# A minibinder against 3-hydroxyacyl-[acyl-carrier-protein] dehydratase

The starting design has 65 residues and sits against a Gemmatimonadota bacterium dehydratase using its third strand and its helix. All structures here are predicted, and the verdicts on binding are computed from them rather than measured.

Target, possibly one domain of the protein: MLLVDRITEYEAGRRIVGIKNVTINEPFFQGHYPGHPVMPGVLVIEAMAQVGGLLLMDQIENCEDKVVYFMSLDNVKWRRPITPGDTIVFELELTKYRRQVCKMRGCAYVEGKLAAEADLMARIVDR

Starting binder: SVYLRGEASNGIDVSVEITRNGNSYDLPADVDRPRSRRLSDAEEAEIEEQAFRLMARAFKEARRQ

Predicted structure:
């Protein structure tokens, strides 16, 4: 499921910013929760990883033969619920890249306030 | 605009389009794919993997325009 609408800033090898507009018609609101639509926290992190994945895949010349495999999440915090009508701003920053291992700092903002954050570690491997 | 088409490992056609506006890139809301039948969770995962690979390649090409 593609969870990102637009990339708004990009600095090769360093930083990427993307957005998602959250609408009531998103399929992940069905049953989550009746009368209280809240975007599942795991999907916020998944969208964050998709934005970061574009930055990582852009570093690879022959990216069609590679897969970005997220190995770990650390310091994951969901600080605010995300609901229909919100626009999420995802900011991912590459903090380390050595020998096919990449570390990134990810933040998700709604109306300028931090709603979620995580440290992500990924490995770039052959298909 | 960069338009790429490919095939998921399960044989399903997938396509994506990225539109560049200055330093901003519009990503597809969904990927083009057949809708004639319900897909299994495994089939959806294959389509999502291919869609992301096509999107990453299209993004790289769009950055170079």
């Amino acid at each position: 499921m593609l969870l990102v609408d637009r990339i708004t800033e990009y600095e090769a090898g360093r930083r990427i910013v993307g957005i998602k507009n959250v609408t009531i018609n998103e399929p992940f609101f069905q049953g989550h929760y009746p009368g209280h639509p809240v975007m599942p926290g795991v999907l916020v992190i998944e969208a964050m990883a998709q934005v970061g994945g574009l930055l990582l895949m852009d570093q690879i010349e022959n990216c069609e033969d590679k897969v970005v495999y997220f190995m770990s999440l650390d310091n994951v915090k969901w600080r605010r619920p995300i609901t229909p009508g919100d626009t999420i701003v995802f900011e991912l920053e590459l903090t380390k890249y050595r020998r096919q291992v990449c570390k990134m700092r990810g933040c998700a903002y709604v109306e300028g306030k931090l709603a979620a954050e995580a440290d992500l570690m990924a490995r770039i491997v052959d298909r | 605009s960069v338009y790429l088409r490919g095939e998921a490992s399960n044989g399903i056609d997938v396509s994506v389009e990225i539109t560049r506006n200055g330093n901003s890139y519009d990503l597809p809301a969904d990927v083009d794919r057949p809708r004639s039948r319900r897909l299994s969770d495994a089939e959806e995962a294959e389509i999502e993997e291919q869609a992301f690979r096509l999107m990453a390649r299209a993004f790289k090409e769009a950055r170079r325009q």

On the strand, binder Y25 and L27 make backbone hydrogen bonds with target I7 and D5, and binder D26 forms a salt bridge with target R6. Along the helix, binder E48 meets target M1, binder F52 and F59 flank target L54, and binder R63 pairs with target D58. Each mutant is compared with the parent sequence, meaning the best design so far.

## The helix face and the paired strand

R53Y ranks higher and becomes the parent sequence. The arginine lay against target R127, putting two positive charges together. Tyrosine instead rests on target M57 and V67 and hydrogen bonds to the V68 backbone, which plausibly explains the gain in this background.

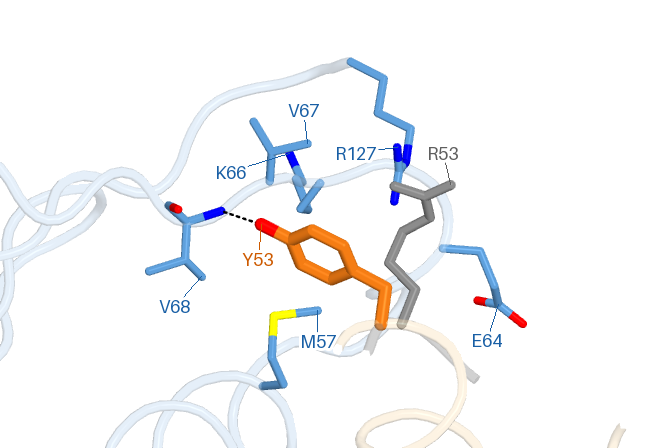
R53Y, with the old side chain gray, the new one orange, and target residues including M57, V67, V68 and R127 blue. The close-ups each come from a single predicted structure, whose polar contacts are dashed; the discussion ignores those that don't recur across predictions.

D26L with R63Q is strongly disfavored by the calculation, and no reliable complex emerges. Neither new side chain is charged, so the salt bridges to target R6 and D58 cannot survive. Either loss could be responsible.

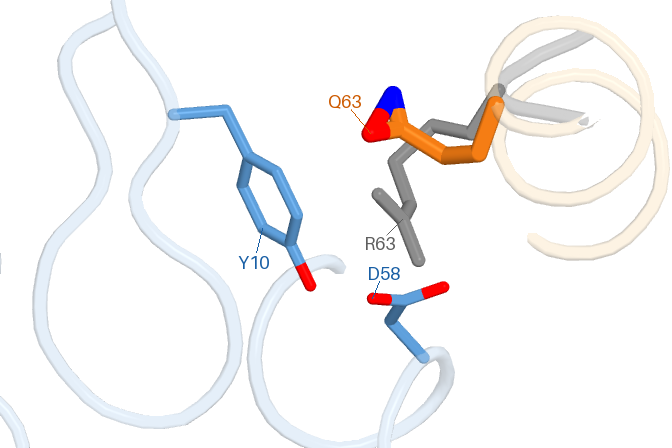
R63Q beside target Y10 and D58.

For L27Y, F52W, Y53F and F59L together, predicted affinity is far lower. The model cannot place this mutant with confidence. The replacements resize side chains that met target V4 to I7, G53 and L54, and remove the hydroxyl near target V68. Shape may matter as much as hydrophobicity here.

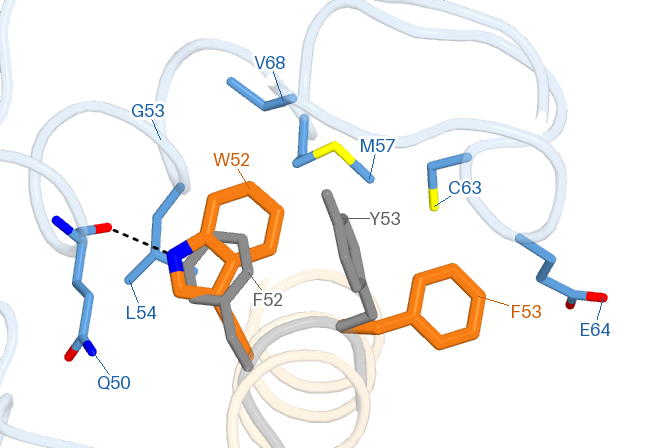
F52W and Y53F near target Q50, G53, L54, M57 and V68.

Combining L27V, A51S, K60S and R63F ranks much lower, again without a dependable binding mode. In the parent sequence, binder L27 lies along the target strand, A51 touches target L2, and K60 and R63 both engage target D58. Removing both positive charges there may hurt, though the replacements cannot be separated.

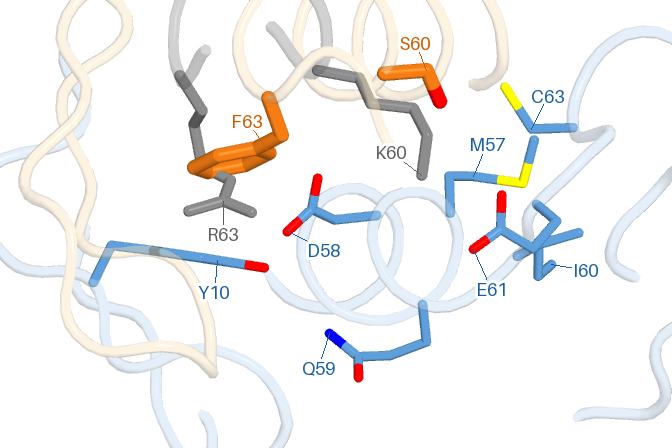
K60S and R63F, laid onto the earlier design's pose, near target Y10, D58 and I60.

## Around the target's N-terminus

E48L alone is predicted to be very harmful. Glutamate hydrogen bonded to the backbone of target M1, whereas leucine offers only nonpolar contact with M1 and L2. The binder shifts, its A51 leaves target L2, and its Y53 leaves target M57 and V67. The polar link may have helped position the helix.

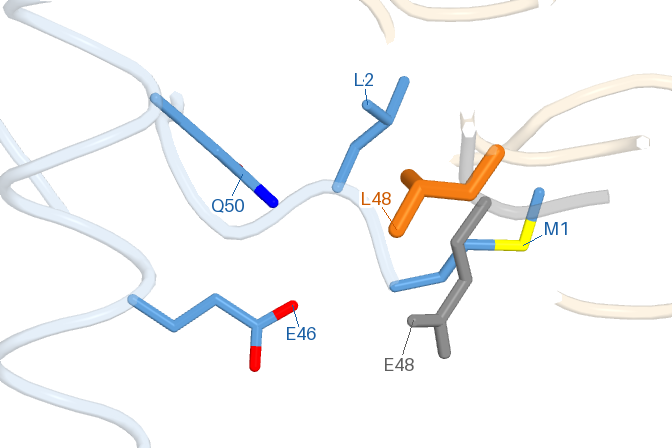
E48L among target M1, L2, E46 and Q50.

The mutant carrying E48S, E49W, F52S and R63N ranks lower. Binder S48 keeps the hydrogen bond to target M1, and W49 only grazes target Y69. Binder N63 still touches target Y10 and D58, with a hydrogen bond in place of the salt bridge. Serine at 52 gives up the ring's contacts with target Q50, G53 and L54, a likely cost, while binder Y53 moves toward target R127.

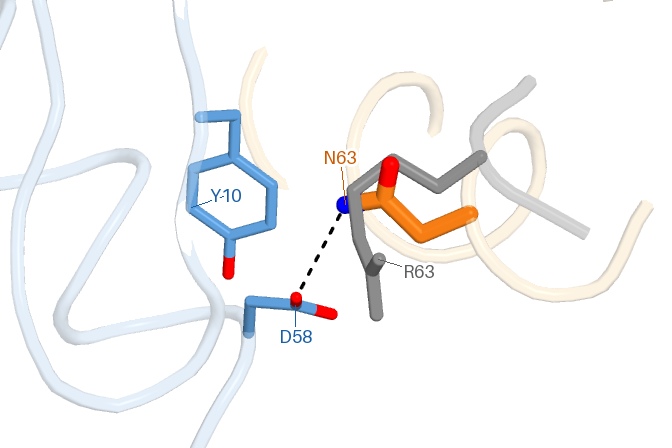
R63N next to target Y10 and D58.

S9R, S24T, E48G and Y53R as a group are heavily disfavored by the calculation, leaving the placement uncertain. Binder positions 9 and 24 had little or no target contact. The other replacements remove the side chains bonded to the target backbone at M1 and V68, but the blame cannot be assigned.

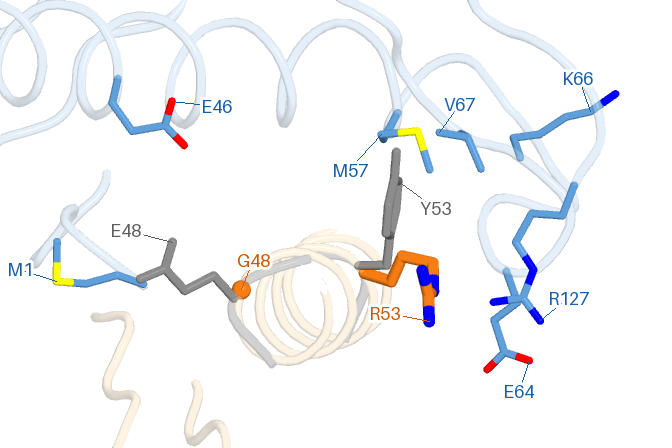
Y53R and E48G with target M1, E46, M57, V67 and R127.

With E48G by itself, predicted affinity is lower. Glycine loses the hydrogen bond to target M1 and hardly reaches that residue, which may account for the drop in this parent sequence.

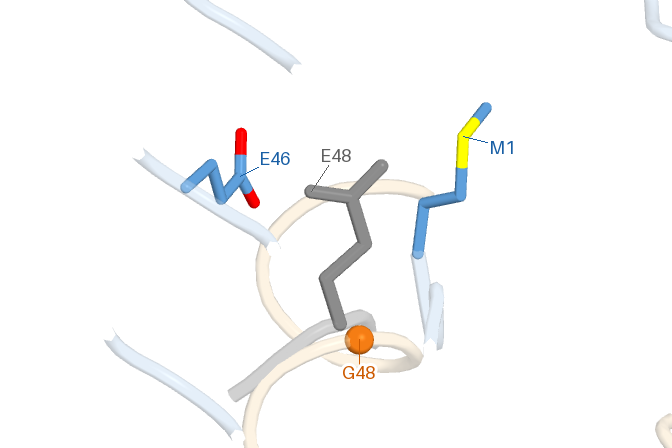
E48G near target M1 and E46.

## The strand edge and the middle of the helix

The set I18V, S24E, R38P and M55A is favored by the calculation, and all four carry forward. Binder S24 only brushed target R6 and I7, while glutamate settles against target T8. Binder A55 keeps target L2 but gives up L54, and positions 18 and 38 have no lasting target contact. Meanwhile, binder E48 switches its hydrogen bond from target M1 to Q50. No single replacement can take the credit.

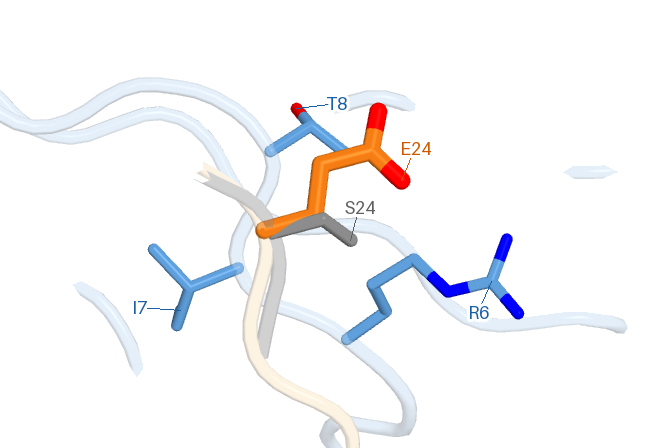
S24E alongside target R6, I7 and T8.

P28S with Y53R ranks higher, and the parent sequence takes both. Serine lightly touches target L2, where proline no longer had a steady contact. The restored arginine abandons target M57, V67 and V68 and returns to the like-charged R127, so the contacts do not explain the gain. Serine might suit the binder strand better by restoring a backbone NH, or the preference at 53 may depend on background.

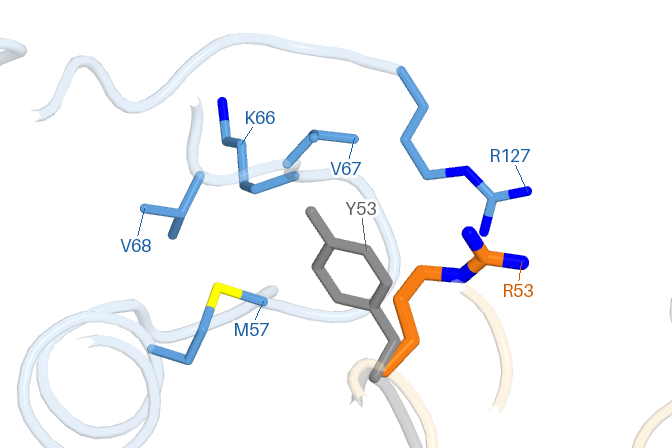
Y53R near target M57, V67, V68 and R127.

Repeating E48G in this parent sequence is predicted to be harmless, with no real gain, and it is not kept. Glycine again scarcely contacts target M1. This time, the glutamate has already lost its M1 hydrogen bond, and its bond to target Q50 comes with proximity to the negative target E46. Those effects may roughly cancel.

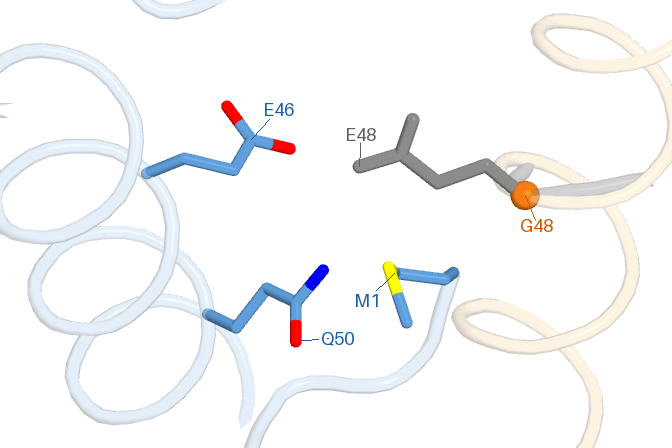
E48G with target M1, E46 and Q50.

S15T plus I47V ranks about level, so the parent sequence stays. Both are conservative replacements, and neither position holds a contact with the target before or after.

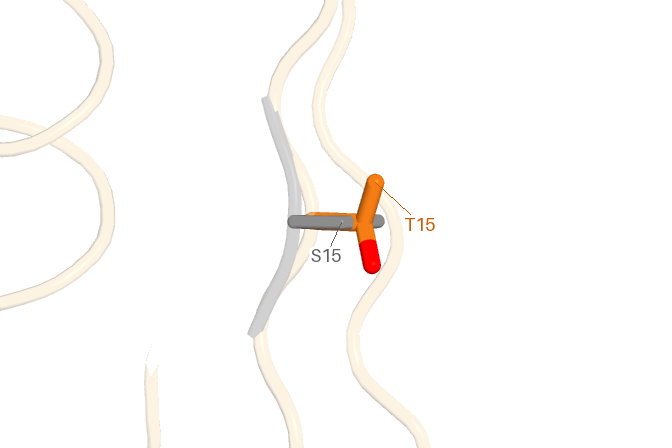
S15T, with no target residue close enough to draw.

## The hydrophobic contacts and their rim

F59M is disfavored by the calculation. Methionine reaches the same target I7, Y10 and L54, although binder K60 loses its hydrogen bond to the target D58 backbone. A flat, rigid ring probably fills this spot better than a flexible chain.

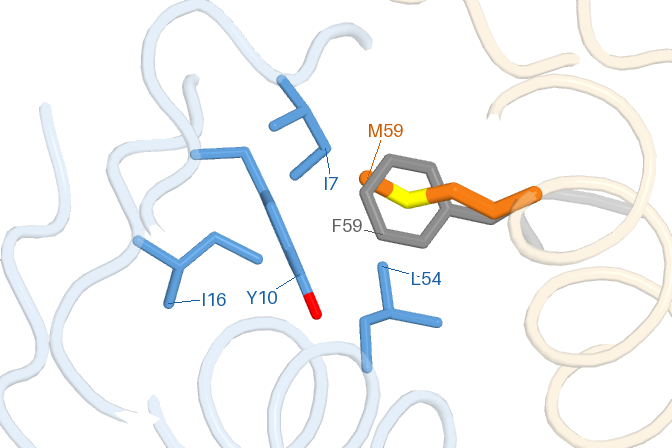
F59M among target I7, Y10, I16 and L54.

Predicted affinity is essentially unchanged by S36T with E61R, and neither is retained. Binder loop position 36 stays clear of the target. The new R61 only skims target E64, apparently too loosely for the opposite charges to help.

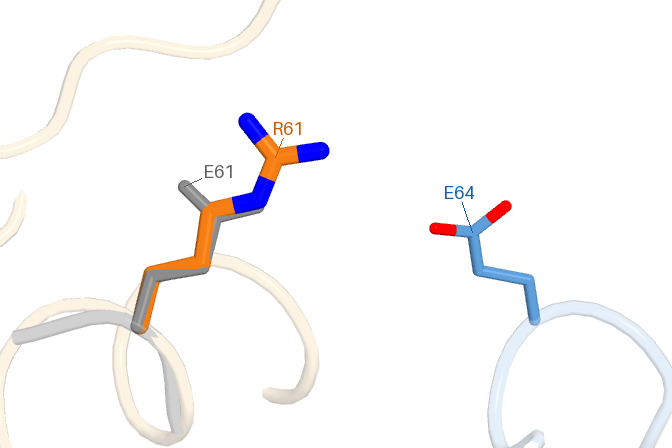
E61R and target E64.

L27A ranks far lower, with no trustworthy arrangement of the two chains. Leucine lay against target D5 and R6 while its backbone bonded to D5. Alanine could make the same backbone bond, so the result suggests that the pairing also needs side-chain bulk.

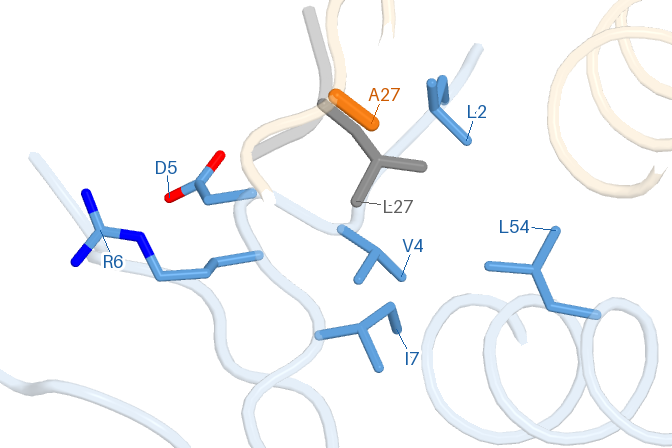
L27A near target L2, V4, D5, R6, I7 and L54.

E24T, E48Q, F52Y and R64Y together are predicted to be harmful. Binder T24 keeps only a glancing contact with target R6 to T8, and Y64 loses the arginine's faint touch on target E61. Binder Q48 hydrogen bonds to target M1 and E46. Binder Y52 bonds to the target backbone at Q50, G53 and L54 but stops packing against L54 and M57. The new polar contacts may not repay the lost packing.

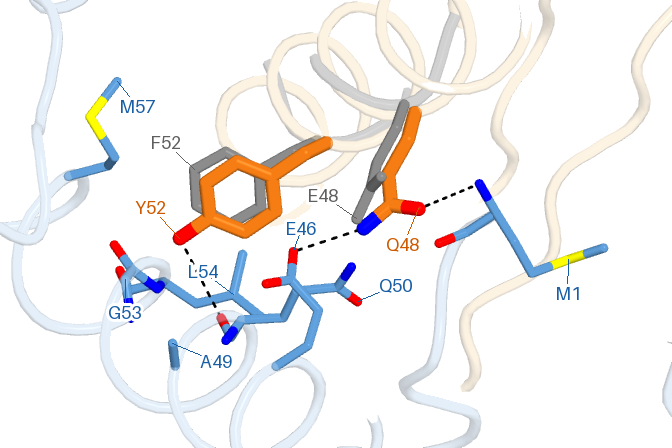
F52Y and E48Q near target M1, E46, Q50, G53, L54 and M57.

## What this target wants

The best design carries I18V, S24E, P28S, R38P and M55A, with position 53 back to arginine. It ranks far higher than the start, and its interface is predicted with confidence.

Final binder: SVYLRGEASNGIDVSVEVTRNGNEYDLSADVDRPRSRPLSDAEEAEIEEQAFRLAARAFKEARRQ

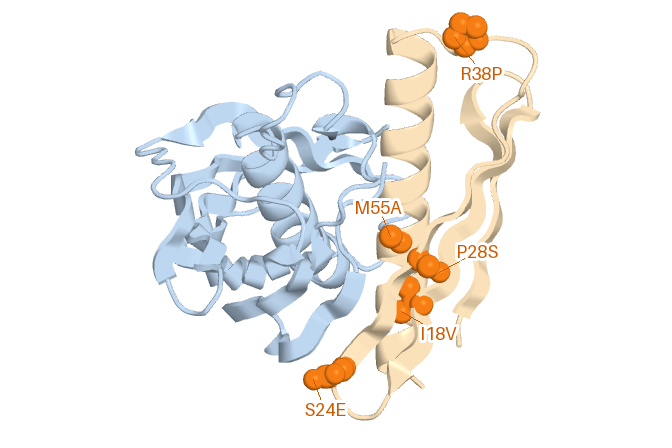
The whole final complex, with the target pale blue, the binder pale orange, and side chains that differ from the start as orange spheres.

The predictions favor a binder strand that pairs with target D5 and I7 through Y25 and L27, with leucine's bulk at 27. On the helix, they favor phenylalanine at 59 against target I7, Y10 and L54. Single replacements support L27 and F59 directly.

Evidence from combined replacements also favors keeping binder F52 over target G53 and L54, binder D26 opposite target R6, and binder K60 and R63 around target D58. Binder E24 against target T8 and the small A55 against target L2 arrived in one favorable set. Preferences at binder 48 and 53 appear to depend on background.

The calculations argue against alanine at 27, methionine at 59, leucine at 48, and stripping the charges that face target R6 and D58.